Q: The target is a flagellar operon protein from Bacteriovoracales: MERVTHQLTISKHAKKRLLERQIHFSENDYSRLNEAAHKLKLKGVKESLVITDDAAFILDIDRYCLITAVNKDELSDNIFTKIDATMIL

The starting nanobody, numbered sequentially along its chain, is: EVQLVESGGGVVQPGGSLRLSCAASGFSIKNYAMSWVRQAPGKGPEWVSSIIWVLKRILYADSVKGRFTISRDNSKNTLYLQMNSLRPEDTALYYCARDNVVFHGDRGPVDFDHSSQGTLVTVSS

Backbone model:
Amino acid sequence: MERVTHQLTISKHAKKRLLERQIHFSENDYSRLNEAAHKLKLKGVKESLVITDDAAFILDIDRYCLITAVNKDELSDNIFTKIDATMIL
Amino acid sequence: EVQLVESGGGVVQPGGSLRLSCAASGFSIKNYAMSWVRQAPGKGPEWVSSIIWVLKRILYADSVKGRFTISRDNSKNTLYLQMNSLRPEDTALYYCARDNVVFHGDRGPVDFDHSSQGTLVTVSS
Repeated sequence: MERVTHQLTISKHAKKRLLERQIHFSENDYSRLNEAAHKLKLKGVKESLVITDDAAFILDIDRYCLITAVNKDELSDNIFTKIDATMIL
Repeated sequence: EVQLVESGGGVVQPGGSLRLSCAASGFSIKNYAMSWVRQAPGKGPEWVSSIIWVLKRILYADSVKGRFTISRDNSKNTLYLQMNSLRPEDTALYYCARDNVVFHGDRGPVDFDHSSQGTLVTVSS
């Protein structure tokens, strides 16, 4: 019997931001974020910032959803009031 | 091999100051979330402060805000904690830690992939 694996979904908003902000998002990036979401779930995180070399991503861990993506130099301070954790990839 | 070696602990009177150092080897501190954690006698670990170099972000526990300052020297690969206006409740074993996950605020248990052995800070009145 195959076990259900959690798969990160990409919201319509996140897809729009990836295009608008010209953030490269490969299959490898997706795989890395999916693994990150799983690890963060085990640590009890509800919403997290995940940082790669290229960009910053905001994930809803409870729903396994990529909410948005931003360039790292454009992060605003108010983002950190909403998230439980930051993970650096 | 990853190593974290701390120093600077000691005995100080209330109101005094100490500076802790944490020398890292086997990795660059700029690529990780670096933290100070303390553990008072008979208590669990308490997160004190973190620095996330790639985001230019520094975080403090409410209990130390305004009194403690975290900093780093990337050229020496060393993390620092300047502790001012020390109080008896600051008495603890202090250690530095690295991880790729940092929790915001004072919440949750501390869980790090590498930590130093610790240096004792005693604030006695």

A: Every structure and binding outcome here is a computed prediction, not a measurement.

Q: Is the variant with L55I in CDR2 and V102W in CDR3 worth pursuing?

A: Not for binding, which is predicted to be about unchanged. I55 keeps leucine's contacts with target I51 and F80 and adds L75. W102 retains the backbone hydrogen bond to target T86 and also rests against it. The extra contact brings no clear benefit, so the start remains the working design.

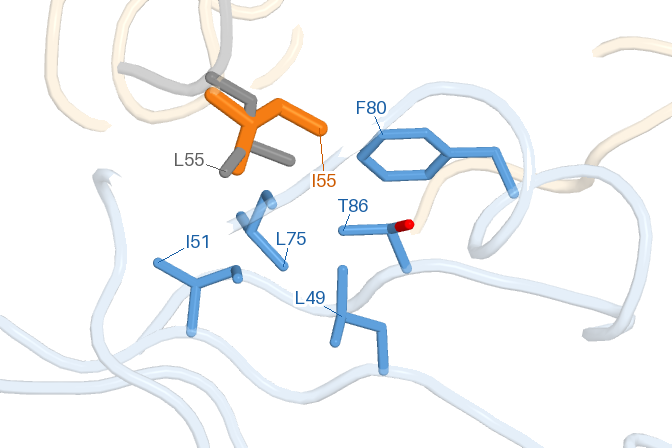
L55I, with the old side chain gray, the new one orange, and target residues including I51, L75 and F80 blue. Throughout, dashed lines are the polar contacts of just the one model drawn; only those that persist from model to model count as bonds in the text.

Q: Does I52L with L55W, both in CDR2, improve on the working design?

A: No, predicted binding declines. Position 52 loses its hold on target I88, although binder W53 now reaches it. W55 trades target F80 for L75 and a hydrogen bond to K72's backbone. Either lost hydrophobic contact could be responsible.

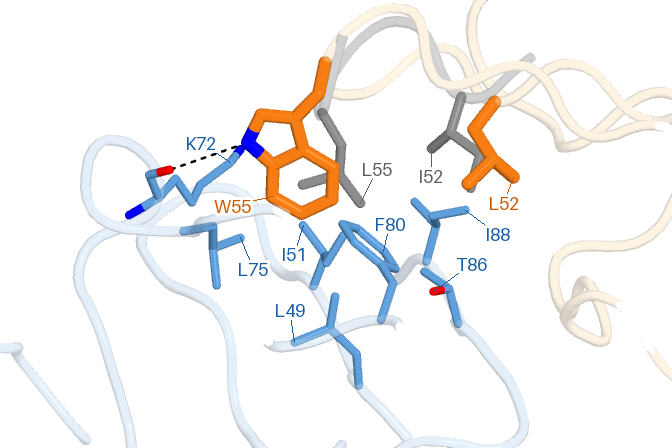
I52L and L55W beside target I51, K72, L75, F80 and I88.

Q: What's the verdict on V101Y with V102S?

A: Unfavourable, with much weaker predicted binding and no reliable placement of the nanobody. V101, in CDR3, normally nestles against target L40, K43 and M87, where tyrosine may be too bulky. Serine's share in the loss is unknown.

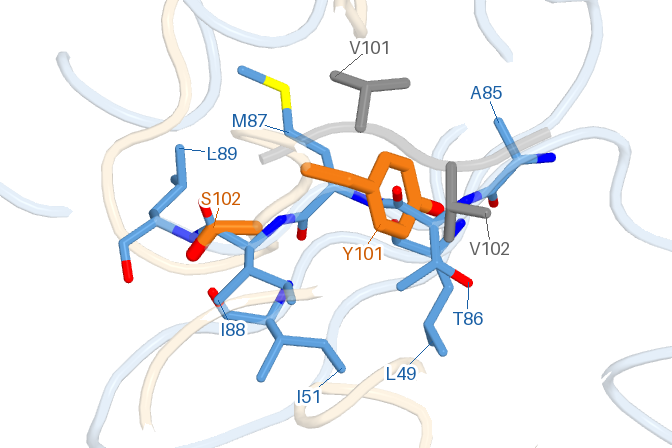
V101Y and V102S laid onto the working design's pose, near target T86, M87 and I88.

Q: Is L55W with V101L worth pursuing?

A: No, it is expected to bind worse. L101 meets the same target residues as valine, while W55 keeps target I51 and F80 and adds K72 and L75. These contacts don't explain the decline.

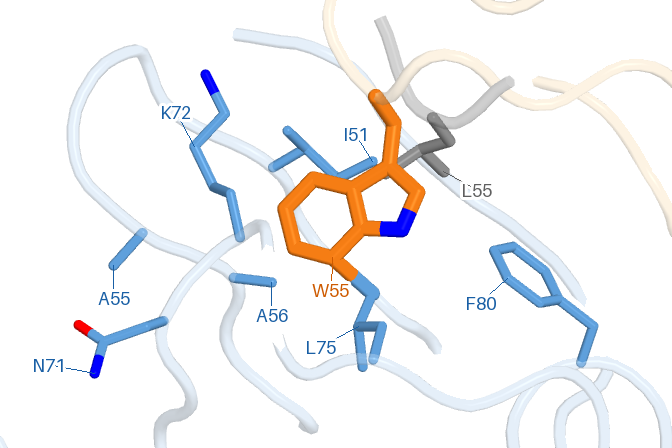
L55W among target I51, K72, L75 and F80.

Q: Does N31Y in CDR1 with N100W in CDR3 improve binding?

A: No, predicted binding falls sharply, leaving no trustworthy complex. N31 only grazes target I88, whereas N100 lies against target M87 and hydrogen-bonds to I88's backbone. A large ring at 100 might disrupt that pairing, though neither replacement is tested alone.

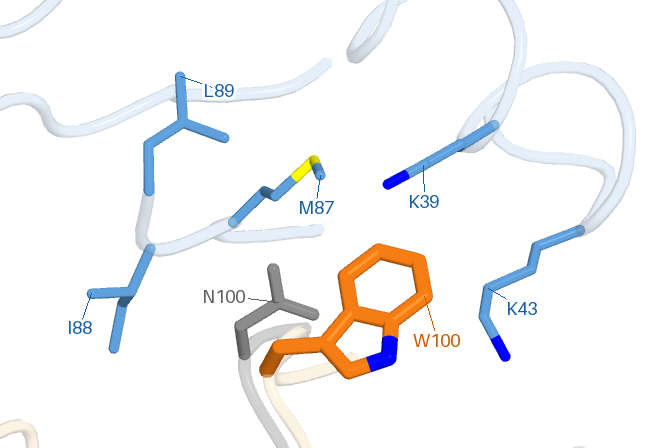
N100W near target K39, K43, M87 and I88.

Q: What's the verdict on L55N with N100D?

A: Unfavourable: modelled binding is far weaker, and the nanobody's position is uncertain. Asparagine puts a polar group where leucine covers the target's hydrophobic I51 and F80. Aspartate adds charge near target I88 and lacks asparagine's side-chain hydrogen-bond donor. Both could hurt.

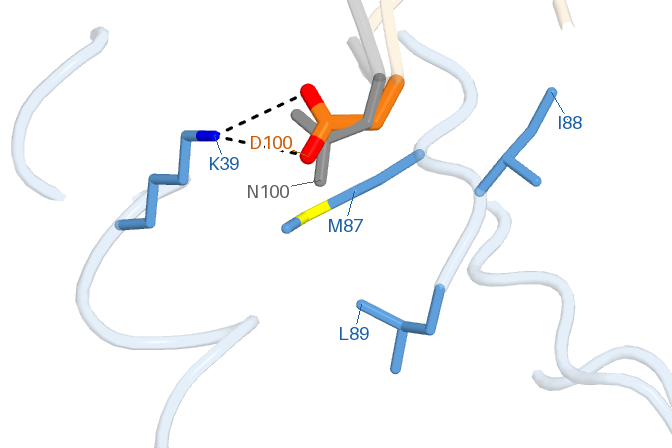
N100D near target K39, M87 and I88.

Q: Is R57V in CDR2 with V102H worth taking further?

A: No, it is predicted to bind worse. V57 gives up arginine's salt bridge to target D77 and its contact with F80, while H102 preserves the backbone bond to target T86. The visible losses are at 57, but histidine may contribute.

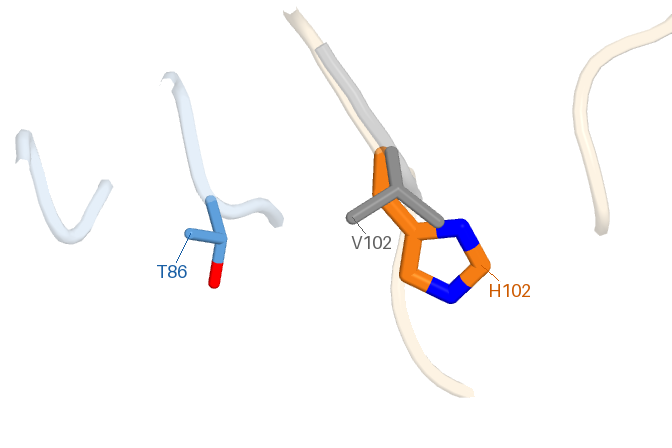
V102H beside target T86.

Q: Does combining V101E, F103Y and H104Q in CDR3 improve binding?

A: No, predicted binding drops steeply, with no convincing bound arrangement. Glutamate brings charge toward target L40 and M87, and tyrosine adds a hydroxyl to the ring lying on target K43 and V45. Glutamine replaces a histidine that fits against target I83, D84 and A85 and hydrogen-bonds to T86. Any of these could be costly.

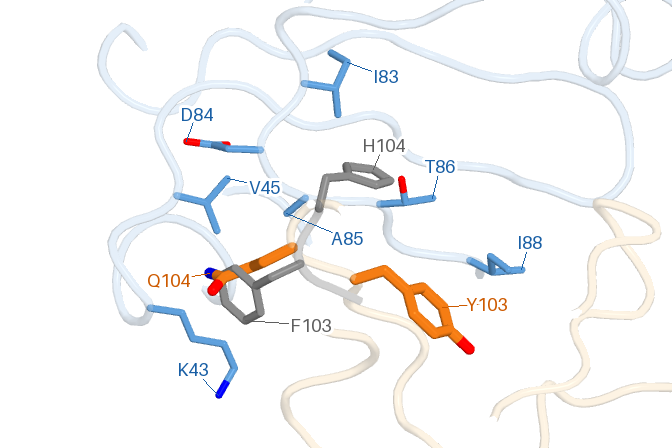
H104Q and F103Y near target K43, V45 and I83 through T86.

Q: What's the verdict on Y32W in CDR1 with R57F?

A: Neutral, with computed binding about the same. Either ring at 32 only brushes target I88. F57 loses the salt bridge to target D77 but, unlike valine, stays against F80, suggesting that this packing matters more than the charge.

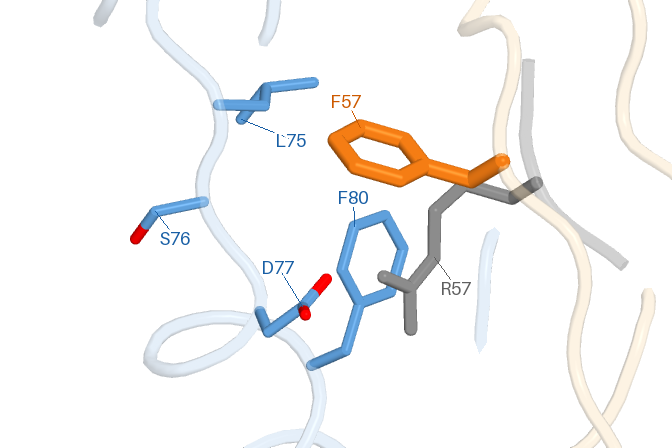
R57F beside target D77 and F80.

Q: Is the variant with V102K, H104N and D106S worth pursuing?

A: No, it is expected to bind far worse, and no dependable pose emerges. D106 has no lasting target contact to lose, so suspicion falls on the other two. Lysine adds charge beside target T86, and asparagine may not reproduce histidine's packing and hydrogen bonds.

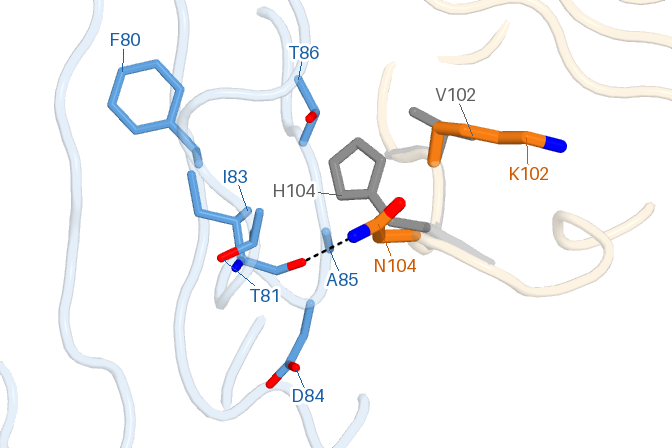
H104N and V102K near target F80 and I83 through T86.

Q: Does L55A with V102S improve on the working design?

A: No, modelled binding declines. A55 still touches target F80 but no longer reaches I51, and binder R57 loses its salt bridge. S102 keeps the backbone bond. Binder W53 picks up target I51 and I88, apparently without making up the difference.

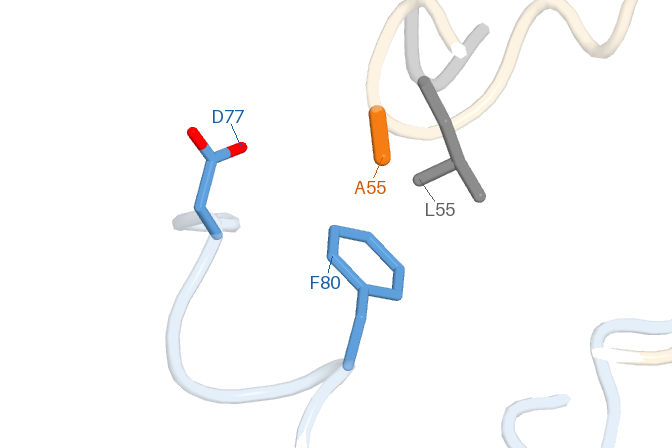
L55A near target D77 and F80, with the old binder laid onto the new pose.

Q: What's the verdict on A33Y, R57K and F103I together?

A: Unfavourable, with weaker predicted binding. Y33, in CDR1, only skims target I88, as alanine does. K57 keeps the positive charge yet loses the bridge to target D77 and most contact with F80. I103 loses phenylalanine's close fit against target K43 and V45. Looser packing at both sites is a plausible cause.

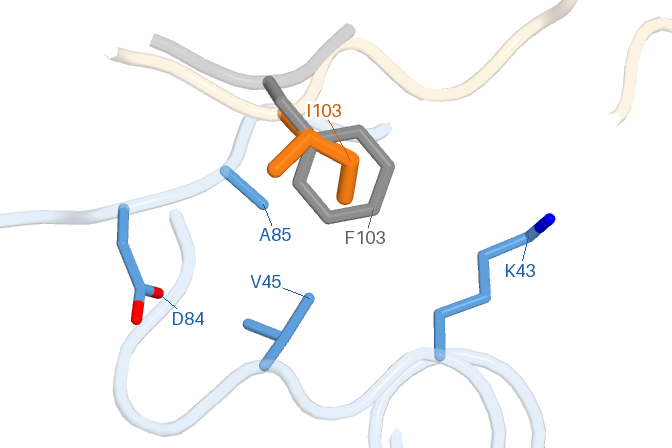
F103I among target K43, V45, D84 and A85.

Q: Is I52V with N100Q worth pursuing?

A: Yes, it is predicted to bind better and becomes the working design. Q100 keeps asparagine's contacts with target M87 and I88 and, being one carbon longer, also hydrogen-bonds to K39. The smaller V52 nearly loses touch with target I88. Glutamine seems the likelier contributor, but its effect isn't isolated.

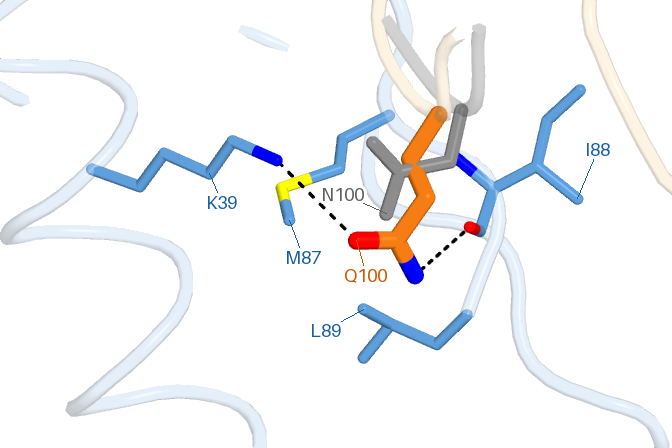
N100Q beside target K39, M87 and I88.

Q: Does adding A33F, Q100L and V110L improve binding?

A: Yes, predicted binding improves, and all three carry forward. F33 lies against target T86 and I88, a surface alanine hardly reaches. L100 keeps only the backbone pairing with target I88, so the K39 bond appears dispensable. L110, in CDR3, makes no stable target contact.

CDR2 contacts also shift: W53 gains target I88 as V54 loses it, L55 leaves target I51 and T86, and nearby L59 meets target F80. The new ring may help by filling space, but the gain belongs to the combination.

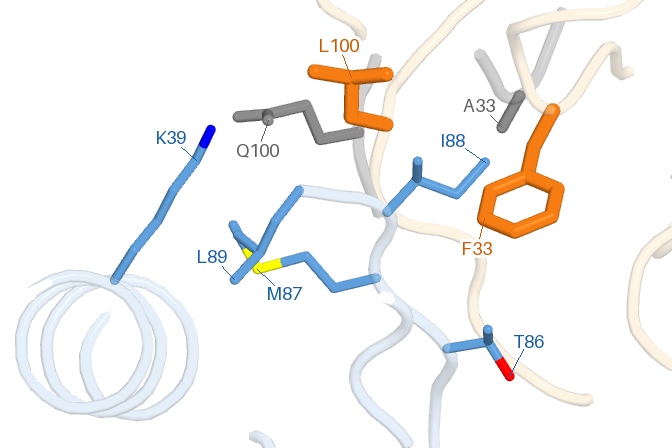
Q100L and A33F near target K39, T86, M87 and I88.

Q: What's the verdict on V52I with V102N?

A: Unfavourable, with far weaker computed binding, so neither is kept. Position 52 loses only a faint touch on target T86, and N102 retains its backbone bond there. The contacts don't account for so large a drop.

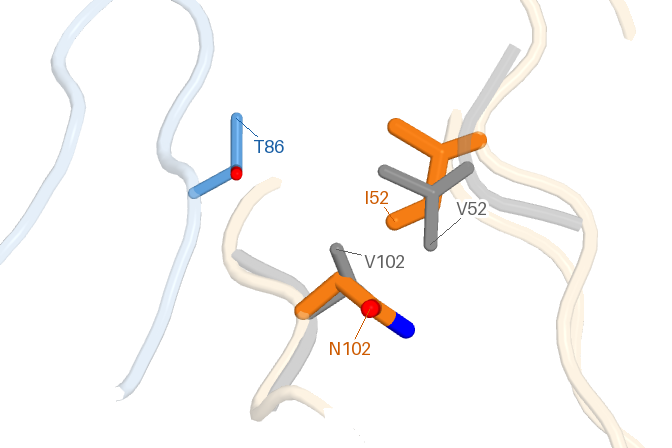
V102N and V52I beside target T86.

Q: Is V52I with L55W worth pursuing?

A: Yes, it is expected to bind better, and both join the working design. I52 now meets target F80. W55 keeps leucine's contacts with target L49, L75 and F80, extends to I79 and I83, and hydrogen-bonds to T86, while binder V54 gains target I51. Tryptophan's broad ring and NH group seem suited to this hydrophobic patch with a polar edge.

L55W also appears in two earlier losing variants, so its value probably depends on its neighbours. V52I's presence here points to V102N as the likelier problem in the previous variant.

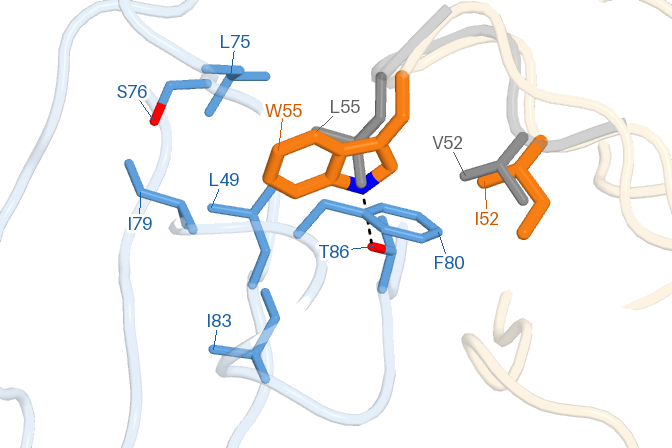
L55W and V52I among target L49, L75, I79, F80, I83 and T86.

Q: Which design is best overall?

A: This last one, with far better predicted binding than the start and a confidently modelled interface. It carries A33F, L55W, N100L and V110L, with isoleucine back at 52: EVQLVESGGGVVQPGGSLRLSCAASGFSIKNYFMSWVRQAPGKGPEWVSSIIWVWKRILYADSVKGRFTISRDNSKNTLYLQMNSLRPEDTALYYCARDLVVFHGDRGPLDFDHSSQGTLVTVSS

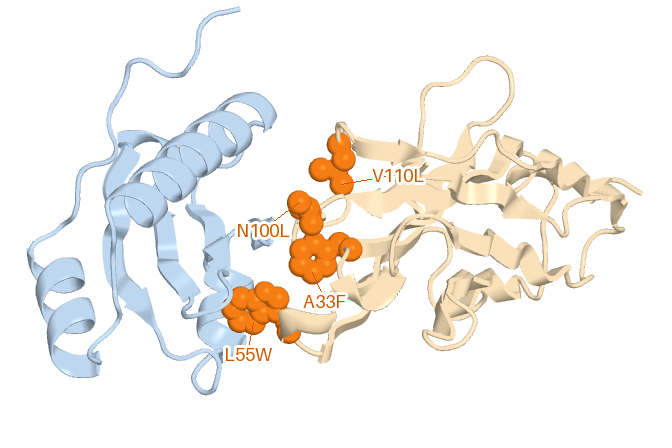
The final complex, with the target pale blue, the binder pale orange and side chains differing from the start as orange spheres.

Q: What does this target want from a binder?

A: The predictions favour a CDR3 whose backbone at 100, 102 and 104 pairs with target I88, T86 and D84, along a strand and its adjoining loop. Around that pairing, they favour compact V101 against target L40, K43 and M87, aromatic F103 against target K43 and V45, and H104 for both packing and hydrogen bonds.

Hydrophobic coverage completes the interface: F33 over target T86 and I88, W55 in the patch around target L75 and F80, and I52, R57 and L59 against that same F80, with R57 also bridging to target D77.

Variants fare worse with polar residues at 102, tryptophan or aspartate at 100, alanine or asparagine at 55, valine or lysine at 57, or the replacements tried at 101, 103 and 104. Since every variant combines replacements, these are patterns to avoid rather than proven individual effects.